The surface covered by the nanobody is built mostly of β-strands, on which acidic side chains lie among aromatic and aliphatic ones, with a few loop residues alongside. It belongs to a bacterial lipocalin family protein.

Target sequence: MFAVVSFSACSDDDDKDASIVGTWRHTREVGYEIYNGDKHEFDSTCSEANHGLIFNEDGTGKDTFDGGADNFTYTVNGKTLKIKYDGDDGWAEITINELTNSSLVLYEHGEQEETTNYYTRK

Starting nanobody: QLQLVESGGGLVQAGGSLRLSCTASGSTVRMGWFRQGPGKEREFVAVIPIFSDDTYYVDSVKGRFTISRDNAKNTLYLQMNSLKSEDTAVYYCAALYAVYNREFYWGKGTRVTVSS

All structures and binding changes described here are computed from modelled interfaces, not measured. Each mutant is made from and compared with the template, the best design so far. Mutations are always in the binder, whose numbering is sequential and follows no antibody scheme.

## Thr28His

Thr28 only grazes target His51. With histidine, the rank is essentially unchanged and the template stays. The larger side chain finds no lasting partner, suggesting a peripheral position.

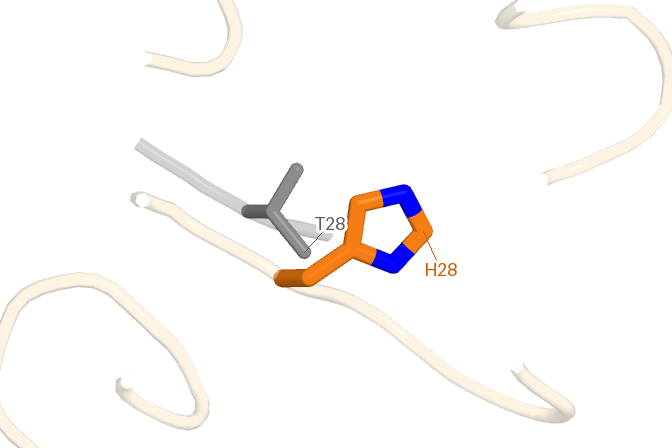
Thr28His, with the old side chain gray and the new orange; target residues, blue elsewhere, are too distant to be drawn. The close-ups each come from a single predicted structure, whose polar contacts are dashed; the text counts only contacts that most of the models share.

## Arg30Trp+Phe51Ser

Arg30 forms salt bridges with target Glu29 and Glu33 and lies against Phe42, while binder Phe51 contacts target His26, Cys46 and His51. The mutant is predicted to bind worse. It cannot be placed reliably, and either the lost charge or the lost phenyl ring could be responsible.

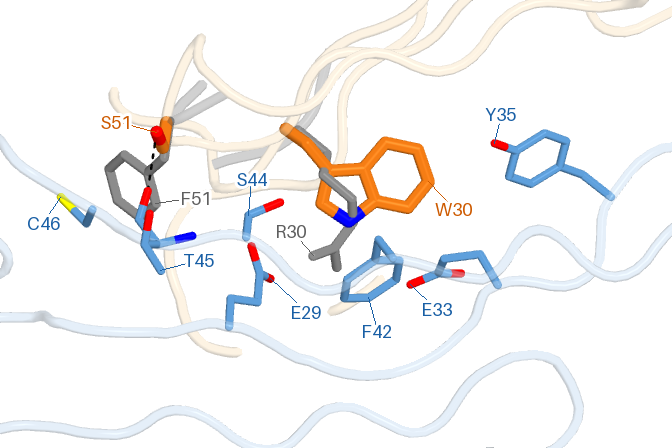
Arg30Trp+Phe51Ser near target Glu29, Glu33, Phe42 and Cys46.

## Arg30Trp

Here only the arginine bridging target Glu29 and Glu33 is replaced. This suffices to lower the rank. No dependable pose emerges, probably because a bulky, neutral indole cannot pair with two carboxylates.

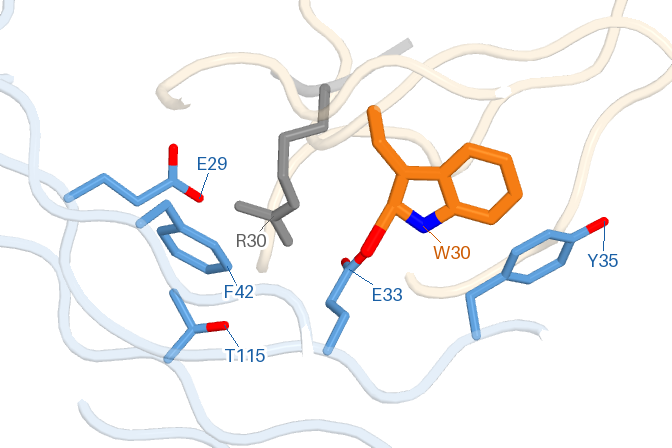
Arg30Trp beside target Glu29, Glu33 and Phe42.

## Phe104Gln

Phe104 rests against target Tyr35. The calculation is indifferent to glutamine, which is not adopted. Gln104 has no persistent contact, while binder Val99 gains one with target Asn117, so the ring appears dispensable.

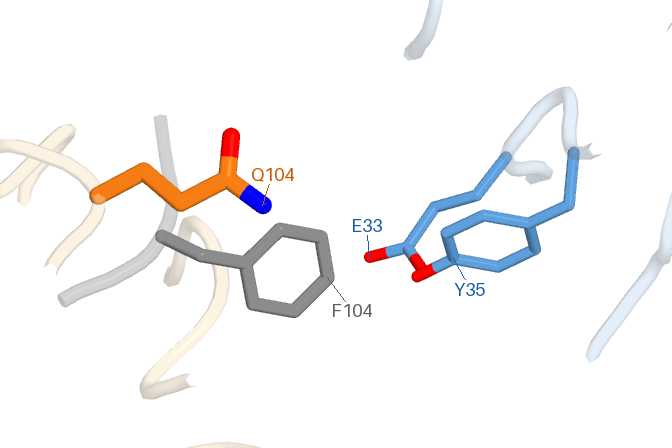
Phe104Gln with target Glu33 and Tyr35.

## Phe51Leu+Asp54Ile

Phe51 covers target His26, Cys46 and His51, whereas binder Asp54 merely brushes target Phe42 and Asp43. Together the mutations are predicted to impair binding. The resulting geometry is too uncertain to assign a cause.

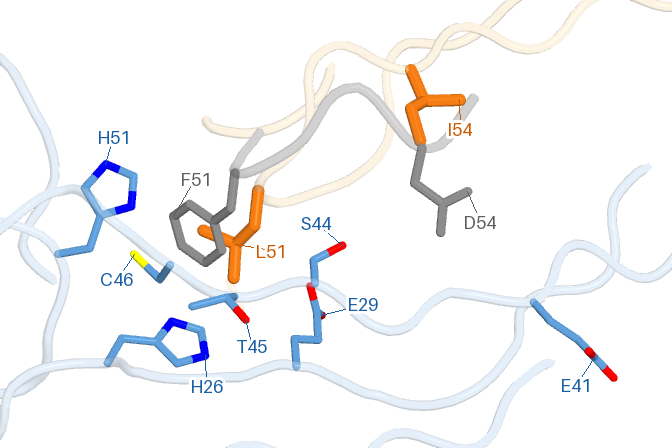
Phe51Leu+Asp54Ile near target His26, Cys46 and His51.

## Arg30Tyr+Val99Leu

Arg30 pairs with target Glu29 and Glu33, and binder Val99 just reaches target Asp63, Tyr85 and Tyr119. This combination ranks lower. No pose is well defined; by analogy with Arg30Trp, the missing charge is a likely cause, but the leucine's effect cannot be separated.

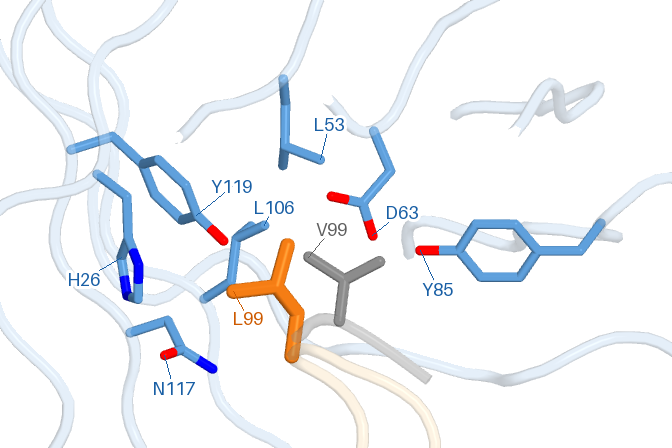
Val99Leu among target Leu53, Asp63, Tyr85 and Tyr119.

## Tyr56Leu+Arg102Gly

Tyr56 leans on target His40. Binder Arg102 makes salt bridges to target Glu108 and Glu113 and a hydrogen bond to the backbone of target His109. The calculation disfavors the pair. It yields no reliable pose, perhaps because aromatic packing and charge pairing are removed together.

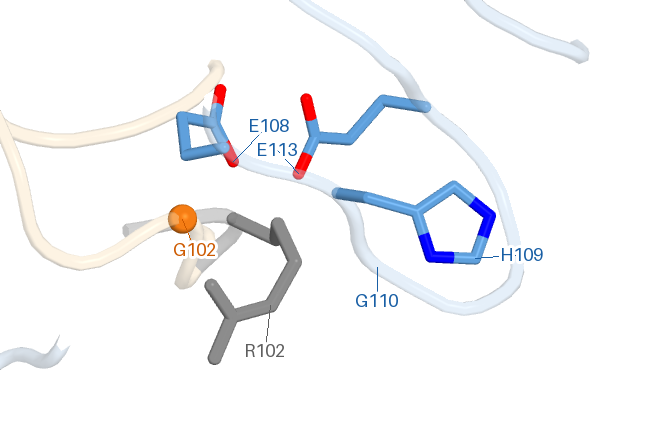
Arg102Gly with target Glu108, His109 and Glu113.

## Phe104Pro

The ring contacting target Tyr35 is now exchanged for proline. This mutant is predicted to bind better and becomes the template. Pro104 itself holds no steady contact, but the nanobody shifts: its Thr28 meets target Phe65, its Val29 meets target His26, and its Tyr100 backbone hydrogen-bonds to target Glu108. Since glutamine removes the same ring without benefit, proline's restriction of the backbone may be what matters.

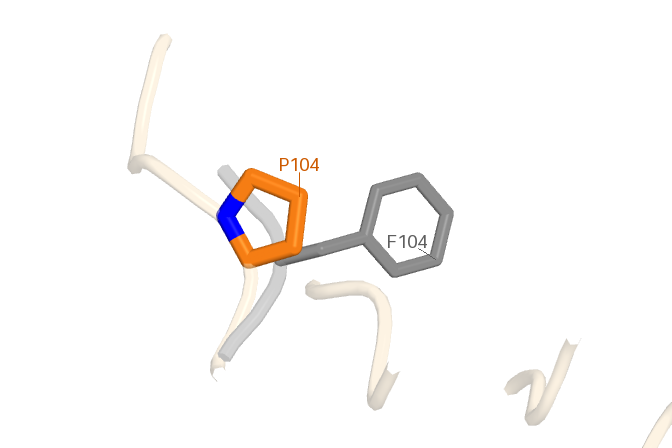
Phe104Pro, with the old binder laid onto the new pose and no target residue near enough to draw.

## Arg30Lys+Tyr97Glu+Tyr100Asn

Arg30 still bridges target Glu29 and Glu33. Binder Tyr97 touches target Phe65 and hydrogen-bonds to Asp70, and the binder's Tyr100 backbone bonds to target Glu108. The triple mutant ranks far lower. Its placement is uncertain, although a new carboxylate near target Asp70 is plausibly repulsive.

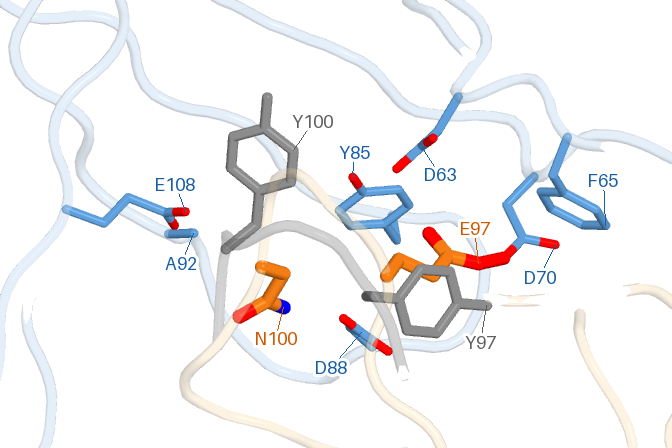
Tyr97Glu+Tyr100Asn near target Phe65, Asp70 and Glu108.

## Phe51Arg+Asn101Ser

Phe51 now sits against target Thr45, Cys46 and His51, and binder Asn101 skims target Glu108. The mutations are predicted to destabilize the complex. Arg51 contacts target Ser44 and Cys46, and binder Ser101 reaches target Tyr85. The pose moves, however, breaking the backbone hydrogen bond between binder Ser27 and target Asp66 and the packing of binder Thr28 and Val29. These losses may outweigh the gains.

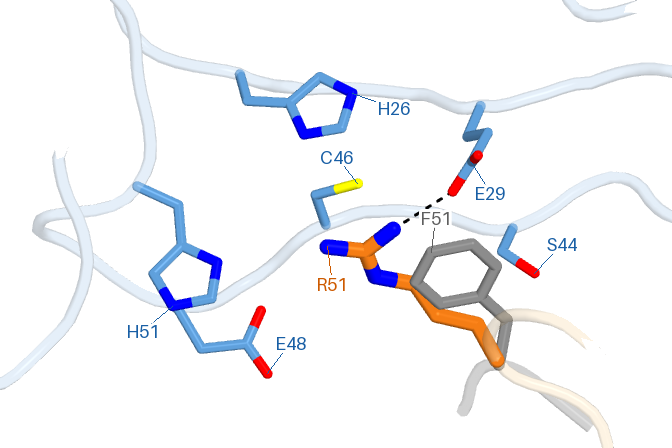
Phe51Arg near target Ser44, Cys46 and His51, with the old binder laid onto the new pose.

## Arg30Glu+Phe51Leu+Arg102Phe

Arg30 engages target Glu29 and Glu33, and binder Phe51 the patch around target Cys46. In this template, binder Arg102 pairs with target Asp70 and Asp88 and touches Tyr85. Predicted binding is far worse. No trustworthy pose results; removing two positive charges and adding a negative one probably suits this acidic surface poorly.

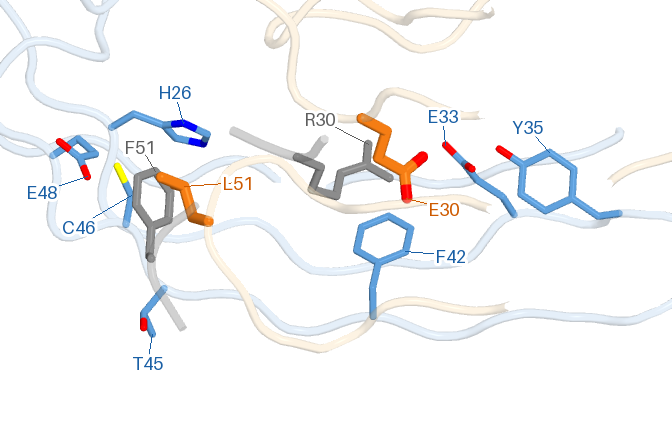
Arg30Glu+Phe51Leu with target Glu33, Phe42 and Cys46.

## Ala98Asn

Ala98 makes only glancing contact with target His26, Glu29, Thr115 and Asn117. Asparagine is disfavored by the calculation. It settles against target Tyr85 in a shifted pose that adds some contacts but again sacrifices the binder's Ser27 backbone bond and its Thr28 and Val29 packing. The larger side chain may not fit the template's arrangement.

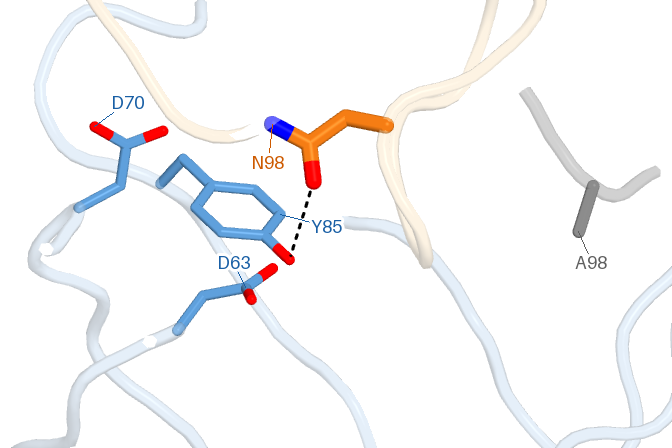
Ala98Asn near target Asp63, Asp70 and Tyr85, with the old binder laid onto the new pose.

## Val99Leu+Tyr100Lys

Val99 scarcely reaches target Tyr85 and Glu108, and binder Tyr100 bonds to that glutamate through its backbone. The mutant ranks far higher and is the new template. Leu99 nestles against target Leu53, Ile94 and Glu108. Binder Lys100 keeps the backbone bond and adds salt bridges to target Glu29 and Glu33. Fuller hydrophobic packing and complementary charge may both contribute.

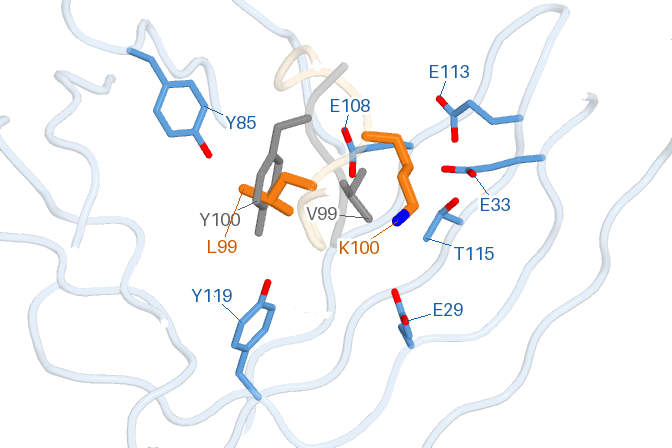
Val99Leu+Tyr100Lys with target Glu29, Glu33, Tyr85 and Glu108.

## Leu99Val

This reversion shortens the side chain touching target Leu53, Ile94 and Glu108 while retaining binder Lys100. It is predicted to impair binding, so leucine contributes in its own right. Valine contacts target Tyr85 and Ile94 but seems too short to reach Leu53, and binder Asn101 loses a hydrogen bond to target Glu108.

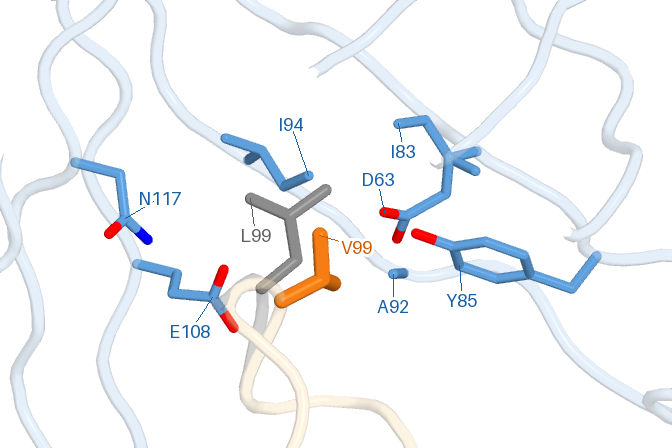
Leu99Val among target Tyr85, Ile94 and Glu108.

## Pro49Lys+Tyr97Arg+Arg102Glu

Pro49 grazes target Ser44, binder Tyr97 contacts target Phe65 and Asp70, and binder Arg102 bridges target Asp70 and Asp88. The mutant ranks about level with the template, which is retained. In an altered pose, Lys49 touches target Glu29 and Phe42, and binder Arg97 pairs with target Asp70. Binder Glu102 lies near target Glu108, where repulsion may cancel any gain.

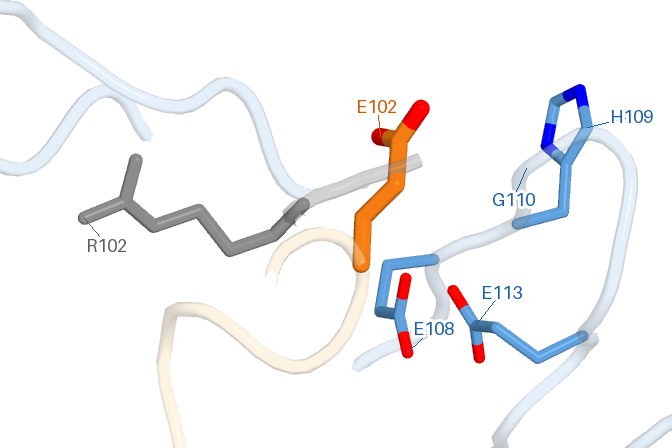
Arg102Glu near target Glu108 and Glu113, with the old binder laid onto the new pose.

## Ser27Met+Ala98Met+Leu99His

The Ser27 and Ala98 backbones hydrogen-bond to target Asp66 and Asn117, respectively, and binder Leu99 contacts target Leu53, Ile94 and Glu108. The calculation strongly disfavors this mutant. Met27 keeps its backbone bond, Met98 meets target His26, Glu29 and Asn117, and binder His99 hydrogen-bonds to target Tyr85 and Glu108. These contacts apparently cannot offset the lost packing against target Leu53 and the loss of both salt bridges from binder Lys100.

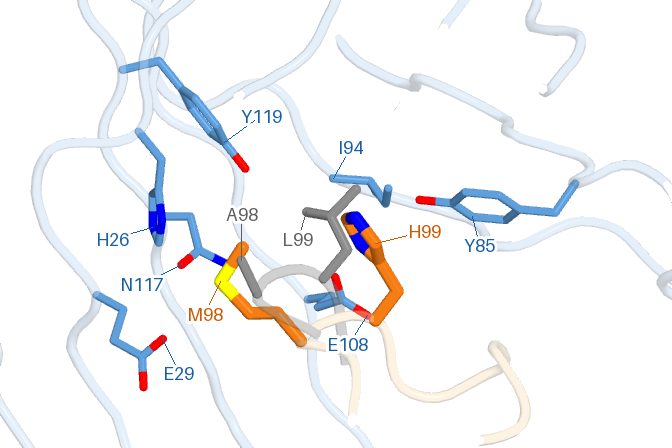
Ala98Met+Leu99His with target His26, Tyr85, Glu108 and Asn117.

## Pro49Lys+Phe51Leu+Tyr97Arg

Pro49 brushes target Ser44, binder Phe51 covers target Cys46, Glu48 and His51, and binder Tyr97 contacts target Phe65 and Asp70. The mutations are predicted to improve binding and are kept. As the pose shifts, Lys49 forms a salt bridge with target Glu33, and binder Arg97 with target Asp70. Binder Leu51 retains the ring's partners, adds target His26 and makes a backbone hydrogen bond with target Ser47. The added charge pairs offer a plausible explanation, though no mutation is tested alone.

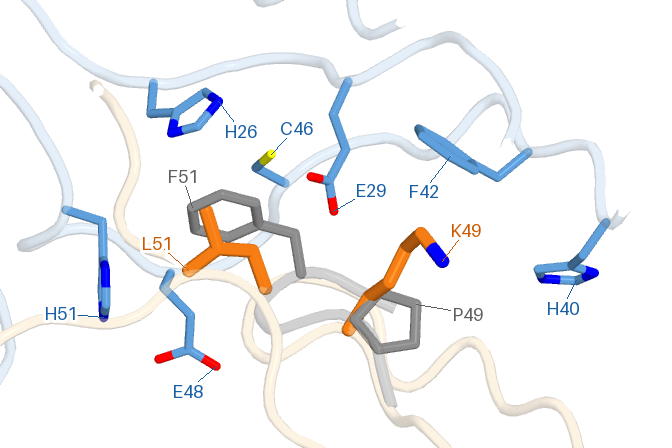
Pro49Lys+Phe51Leu near target His26, Phe42, Cys46 and His51, with the old binder laid onto the new pose.

## Interface requirements

The best design carries Pro49Lys+Phe51Leu+Tyr97Arg+Val99Leu+Tyr100Lys+Phe104Pro. It ranks far higher than the starting nanobody, and its interface is predicted with confidence.

Final sequence: QLQLVESGGGLVQAGGSLRLSCTASGSTVRMGWFRQGPGKEREFVAVIKILSDDTYYVDSVKGRFTISRDNAKNTLYLQMNSLKSEDTAVYYCAALRALKNREPYWGKGTRVTVSS

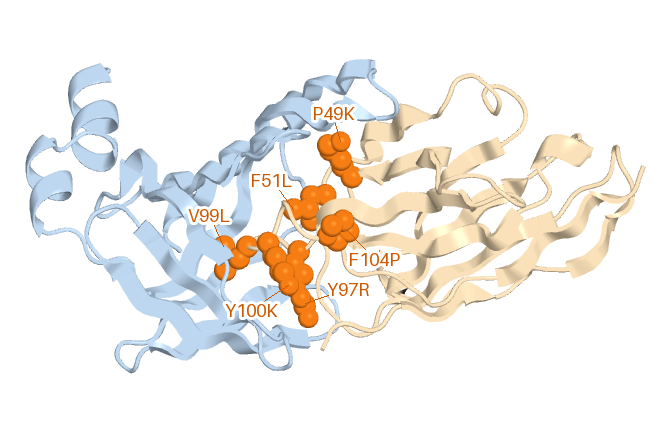
The final complex, with the target pale blue, the binder pale orange and mutated side chains as orange spheres.

The predictions favor positive side chains facing the target's carboxylates. Binder Arg30 pairs with target Glu29 and Glu33, and every mutant replacing it ranks lower. Binder Lys49, Arg97 and Lys100 pair in the final pose with target Glu33, Asp70 and Asp88, respectively.

They also favor leucine at binder position 99, against target Leu53, Phe72, Ile83, Tyr85 and Ile94, and proline at binder position 104, which seems to act indirectly. A hydrophobic residue at binder position 51 and the binder's Phe44 and Tyr56, both against target Tyr35, supply further packing. The calculations argue against valine at 99 and asparagine at 98 and, less directly, against a polar residue at 51 or 99 or new acidic side chains facing this acidic surface.